Designing a minibinder against an actinomycete ferredoxin

How does a helical protein grip a surface made largely of loops? This site on ferredoxin from Actinomycetes, an iron-sulfur electron carrier, mixes exposed backbone, small hydrophobic patches and an acidic stretch. A binder has to cover the nonpolar parts while compensating the polar groups it takes away from water.

Target sequence: MKITVDRTLCVGSGMCALTAPTVFDQDEVDGTVRLLDPSPGEAHHAAAREAEESCPAAAIRISNGNP

Starting binder, 83 residues: SIRRAVRYIRYGFRRQKRIIEEYKDRFPDLARELQNLIDEQEALIDQIDGEDSEEIIERLFRQVMAKHVVAVSIAALILKLAQ

Predicted structure:
């Protein structure tokens, strides 16, 4: 699993950092998403996908190579 | 936890206020609505900060989340229209 974020699309929802805290954080200065782990282990895949699905601005992109 | 969620929502206000400042001349009505929702959330969050009752905190937080959903939708719309 490979993850990218587009901070220019981010509206500061904070839900991705709440949903998948090992993968995403929120920048304290500008309020946009920060990517902590662009290739998370399998234990975190479901949370990362949930964060992508629930992002209101579609700022998260996940590429699947394997499960 | 509610306190963690509130912290992330607060950080998000910084991004949303930047969106307002950048686009208020192009989208004055949307920017005004977004600012009003931010102000309402800040007032509710201030009440949560001073509250010890878990039941009251949960009730206040539900009100914050209702406004938060609308606010992030307005912010996303502003960015989409600006493209």
């Amino acid at each position: 699993m490979k993850i990218t974020v587009d901070r220019t699309l981010c509206v500061g929802s904070g839900m991705c950092a709440l949903t998948a805290p090992t993968v995403f954080d929120q920048d304290e200065v500008d309020g946009t998403v920060r990517l902590l782990d662009p290739s998370p282990g399998e234990a975190h895949h479901a949370a990362a996908r949930e964060a992508e699905e629930s992002c209101p601005a579609a700022a998260i992109r996940i590429s699947n190579g394997n499960p | 936890s509610i306190r963690r969620a509130v912290r992330y929502i607060r950080y998000g206000f910084r991004r949303q206020k930047r969106i307002i400042e950048e686009y208020k001349d192009r989208f004055p009505d949307l920017a005004r609505e977004l600012q009003n929702l931010i102000d309402e959330q800040e007032a509710l969050i201030d009440q949560i900060d001073g509250e010890d009752s878990e039941e009251i905190i949960e009730r206040l937080f539900r009100q914050v989340m209702a406004k938060h959903v609308v606010a992030v939708s307005i912010a996303a719309l502003i960015l989409k229209l600006a493209q």

The binder meets the target with helices 1 and 3. Each candidate is made from the best design so far, the incumbent, and compared with it. All structures and binding outcomes here are computed estimates, and none has been measured.

1. Q: Is E21R a good idea or a bad idea for binding? A: Neither, really. Predicted binding holds steady. Binder position 21 lies in helix 1, where neither glutamate nor arginine keeps up any contact with the target, which may be why reversing the charge matters so little. The starting design remains the incumbent.

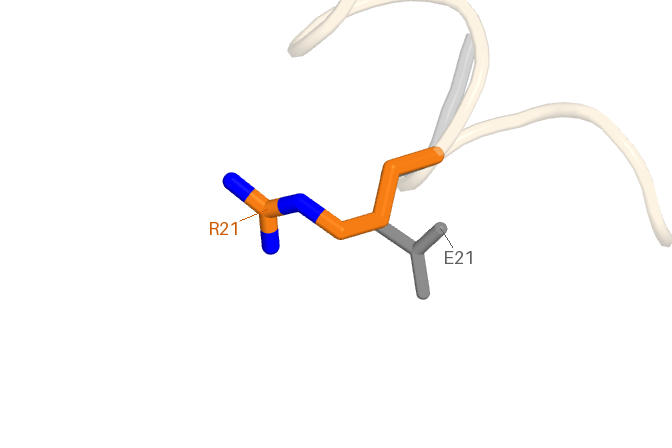
E21R, with no target residue near enough to draw; close-ups show the old side chain in gray, the new one in orange and target residues in blue. Dashes in these pictures mark polar contacts in a single prediction; a bond that most other predictions lack is treated as absent in the text.

2. Q: Is G12L+Q16K likely to harm binding? A: Yes, the predicted harm is severe. In helix 1, binder G12 grazes target V11, G12, Q26 and G31, while binder Q16 hydrogen-bonds to the backbone of target V11. The candidate cannot be placed reliably on the target. Leucine may crowd a space that suits glycine, or lysine may disrupt the hydrogen bond, but their effects cannot be separated. Both are dropped.

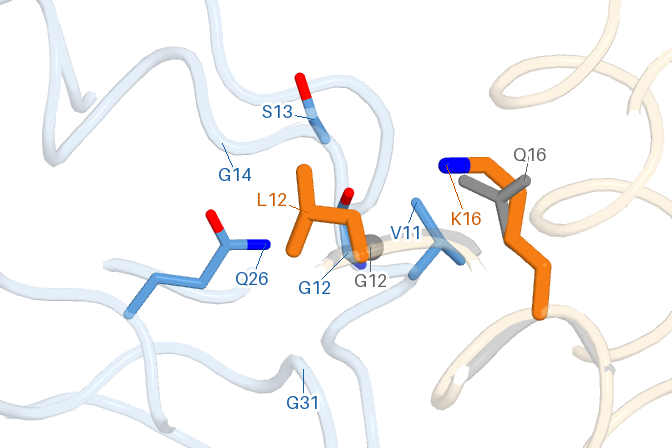
G12L+Q16K laid onto the incumbent's pose, with target V11, G12, S13, G14, Q26 and G31.

3. Q: What happens when the binder carries L79M? A: Binding is predicted to stay level. In helix 3, leucine rests against target L9, whereas methionine only brushes target T8 and V11. Meanwhile binder A76 gains contact with target P56, and binder V72 loses target V11. These small shifts may cancel out, and the incumbent stays.

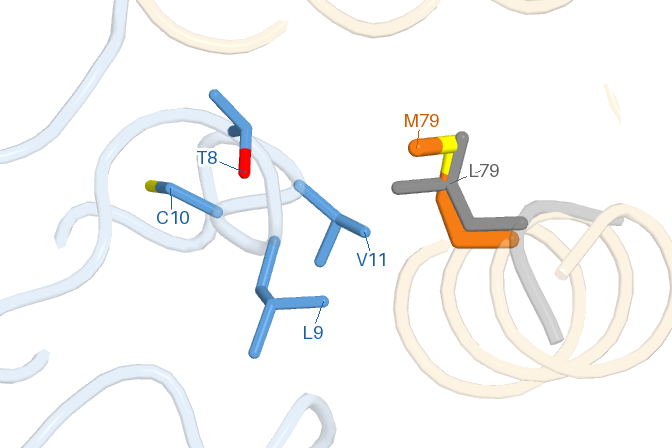
L79M beside target T8, L9, C10 and V11.

4. Q: Y8H+D39A: good idea or bad? A: Good idea, as predicted affinity rises. In helix 1, tyrosine lies against target G14, A17, L18 and Q26, with a backbone hydrogen bond to Q26. Histidine gives up A17, keeps the rest and adds a hydrogen bond to Q26, plausibly because its compact polar ring suits that neighbor. Binder position 39, in helix 2, has no lasting target contact before or after. The contacts point to histidine, though this pair alone cannot assign credit. Both changes carry forward.

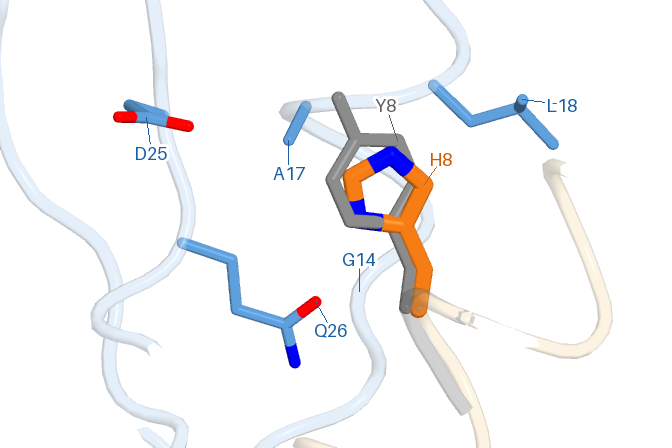
Y8H among target G14, A17, L18, D25 and Q26.

5. Q: Is I19Y likely to be harmful? A: Yes, predicted binding is far worse. Binder I19, in helix 1, meets target V11 in a pairing of branched hydrocarbons. With tyrosine, no dependable bound arrangement emerges, suggesting that its long ring and hydroxyl do not fit here. Isoleucine stays.

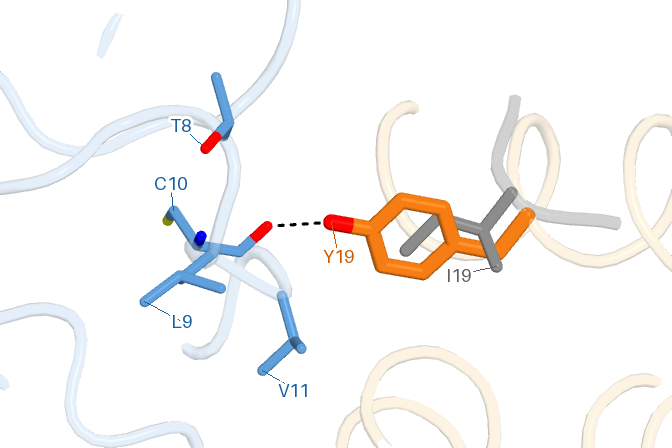
I19Y near target T8, L9, C10 and V11.

6. Q: What happens to binding with R15Q? A: It is expected to deteriorate. Binder R15, in helix 1, hydrogen-bonds to the backbone of target T8 and C10, lies against target V11, G12, G31 and T32, and bonds backbone to backbone with target D30. Glutamine preserves much of this but loses the T8 bond and the G31 contact. Its shorter amide probably cannot span the backbone groups that arginine reaches. The change is dropped.

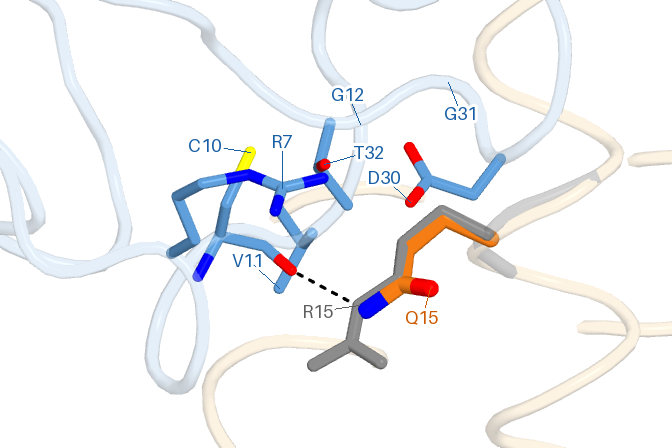
R15Q with target R7, C10, V11, G12, D30, G31 and T32.

7. Q: Is R4Y+Y11K a good idea or a bad one? A: A bad one, as modelled binding drops. Both positions are in helix 1. Tyrosine at 4 touches target L18, as arginine does. Lysine at 11 retains contact with target Q26 and E28 and adds a salt bridge to E28. The contacts do not explain the decline or say which change causes it, but a new salt bridge evidently guarantees nothing. Neither is kept.

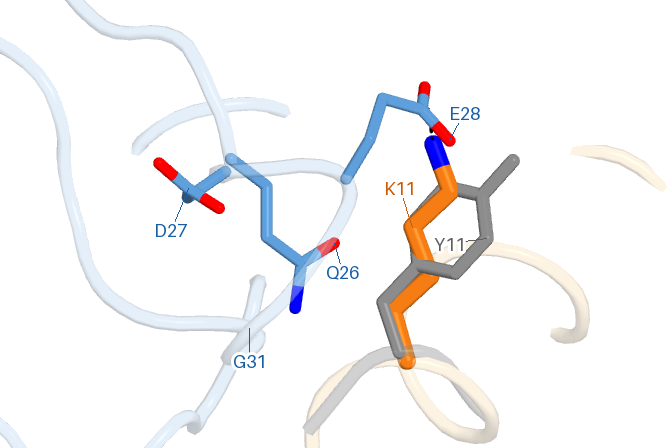
Y11K beside target Q26, D27, E28 and G31.

8. Q: Is R15I likely to hurt binding? A: Yes, a large loss is predicted, and the candidate finds no convincing position on the target. Isoleucine branches close to the main chain and has no side-chain hydrogen-bond donor, so it presumably cannot replace arginine's bonds to the backbone of target T8 and C10. Arginine stays.

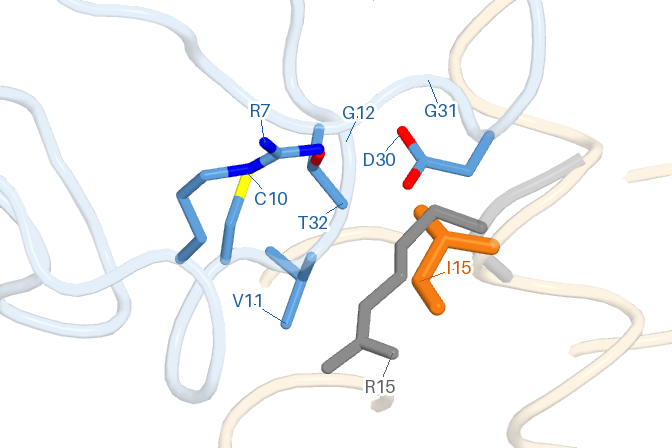
R15I with nearby target residues, including C10, V11 and D30.

9. Q: What happens when the binder carries E51S? A: Computed binding stays about level. This binder loop position makes no sustained target contact with either side chain. Binder A5 loses its contact with target L18, at no evident cost. The incumbent is unchanged.

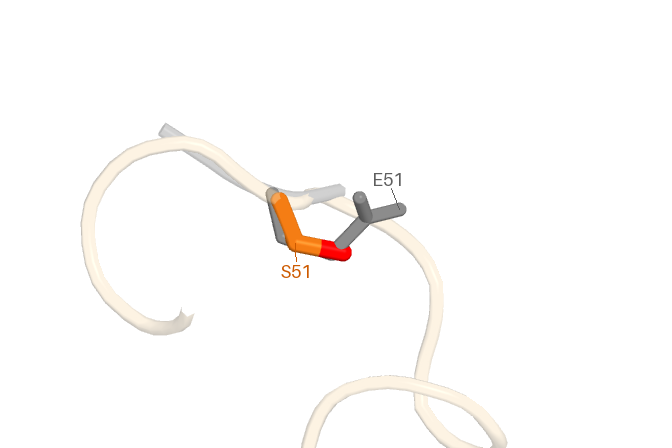
E51S, with no target residue close enough to show.

10. Q: R15F: good idea or bad? A: Bad idea, as predicted binding drops sharply and no trustworthy complex emerges. Phenylalanine offers bulk, but its rigid ring cannot donate the hydrogen bonds that arginine makes to the target backbone. Size alone seems insufficient, and the change is discarded.

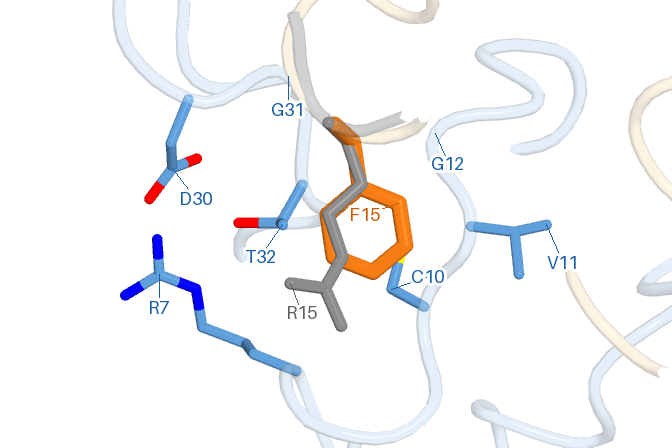
R15F laid onto the incumbent's pose, with target residues including C10, V11, D30 and T32.

11. Q: Is R14H likely to be harmful? A: No, it is predicted to help. Binder R14, in helix 1, hydrogen-bonds to the backbone of target E28 in the starting design, but in the incumbent it only skims target E28, V29 and D30. Histidine settles against V29 and D30, and binder R4 gains a hydrogen bond to the backbone of target A17. A compact ring may fit this loop better than a long positive chain, despite the nearby acids. The candidate becomes the incumbent.

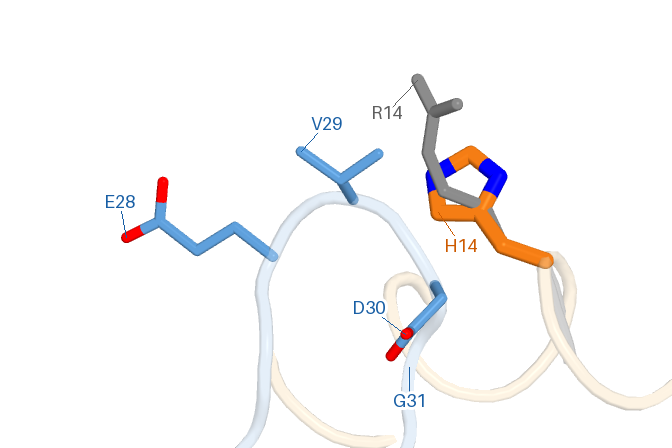
R14H beside target E28, V29, D30 and G31.

12. Q: What happens to binding with E54P? A: It is expected to stay level. Binder position 54 lies early in helix 3, where a helix often tolerates proline, and neither residue holds a contact with the target. The bond from binder R4 to target A17 disappears, hinting that it contributes little. Proline is not adopted.

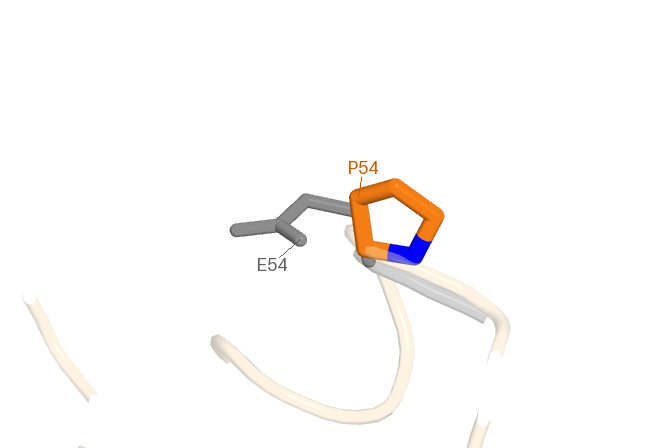
E54P, with no target residue within drawing distance.

13. Q: Is V72T a good idea or a bad one? A: A good one, as computed affinity rises. In helix 3, both side chains nestle against target V11, S13 and P56. Threonine keeps valine's branched shape while swapping a methyl for a hydroxyl, which may suit the partly polar surroundings. No new hydrogen bond appears, however, so the contacts leave the gain unexplained. The change carries forward.

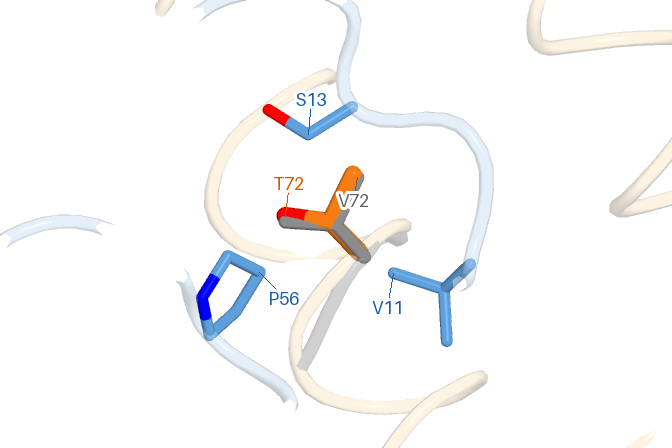
V72T with target V11, S13 and P56.

14. Q: Is K80R likely to harm binding? A: No, a benefit is predicted. Near the end of helix 3, neither lysine nor arginine engages the target steadily, and both are positive. The contacts offer no explanation for the improvement. The candidate takes over as incumbent.

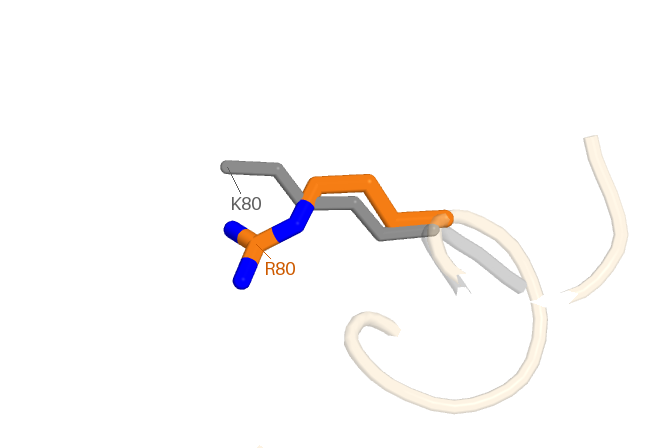
K80R, with no target residue near enough to appear.

15. Q: What happens when the binder carries R15L? A: Predicted binding deteriorates greatly. Leucine touches only target C10 and V11. The hydrogen bonds to target T8, C10 and D30 vanish, along with the contacts to target G12, G31 and T32. Hydrophobic contact is apparently a poor substitute for that polar network. The incumbent stands.

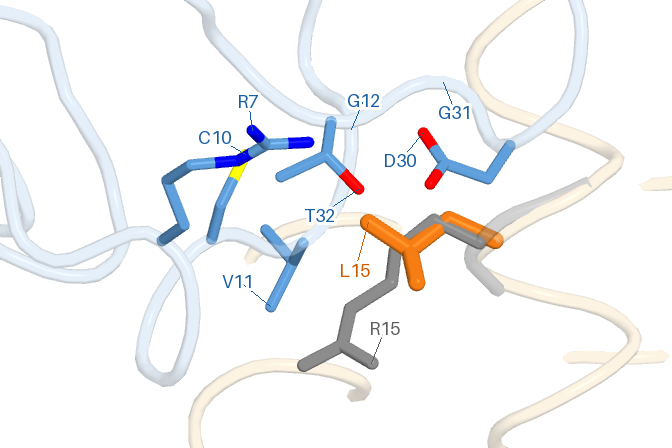
R15L among target residues including C10, V11, G12 and D30.

16. Q: H8Y: good idea or bad? A: Bad idea, as modelled binding falls steeply. Restoring tyrosine regains target A17 but loses target G14 and histidine's added hydrogen bond to target Q26, although the backbone bond survives. Binder H14 also loses contact with target D30. Because binder A39 remains, this reversal isolates position 8 and supports a contribution from histidine itself, at least in this incumbent. Histidine stays.

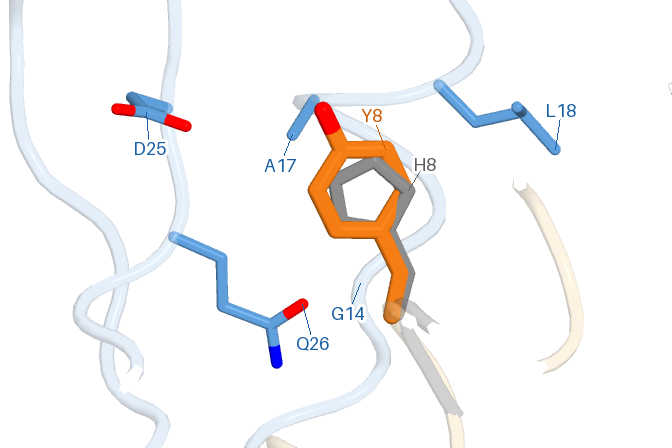
H8Y among target G14, A17, L18, D25 and Q26.

17. Q: Is A5T likely to be harmful? A: Yes, weaker binding is predicted. In helix 1, alanine and threonine both touch target L18, but with threonine, binder H8 loses contact with target G14. The larger, branched side chain may nudge this end of the helix out of place. Alanine is retained.

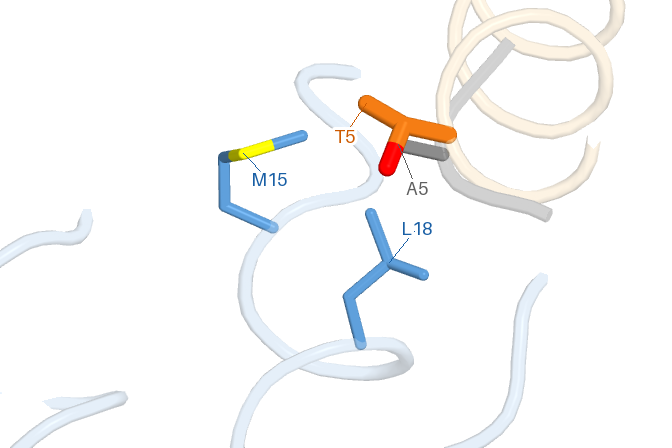
A5T beside target M15 and L18.

The best design is candidate 14, which carries Y8H+R14H+D39A+V72T+K80R. It is predicted to bind far better than the starting design, and its interface is modelled with confidence.

Final sequence: SIRRAVRHIRYGFHRQKRIIEEYKDRFPDLARELQNLIAEQEALIDQIDGEDSEEIIERLFRQVMAKHVVATSIAALILRLAQ

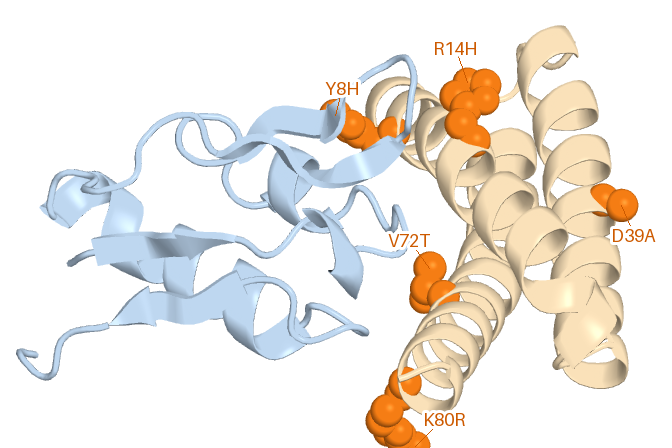
The whole final complex, with the target in pale blue, the binder in pale orange and side chains that differ from the start as orange spheres.

What does this target want? The predictions favor a helix 1 that pairs hydrogen bonding with close fit. Binder position 15 calls for arginine, which reaches the backbone of target T8 and C10. Histidine is favored at binder position 8, against target G14, L18 and Q26, and at position 14, against target V29 and D30. Small binder A5 suits target L18, and aliphatic binder I19 suits target V11. In helix 3, the predictions prefer threonine at 72, over target V11, S13 and P56, and arginine at 80, both for uncertain reasons.

They argue against glutamine and especially hydrophobic residues at binder position 15, tyrosine at 8 or 19, and threonine at 5. Binder G12 and Q16, like R4 and Y11, are safest retained, though the evidence comes only from paired changes. Positions 21, 51, 54 and 79 of the binder tolerate the replacements tried, with no predicted gain.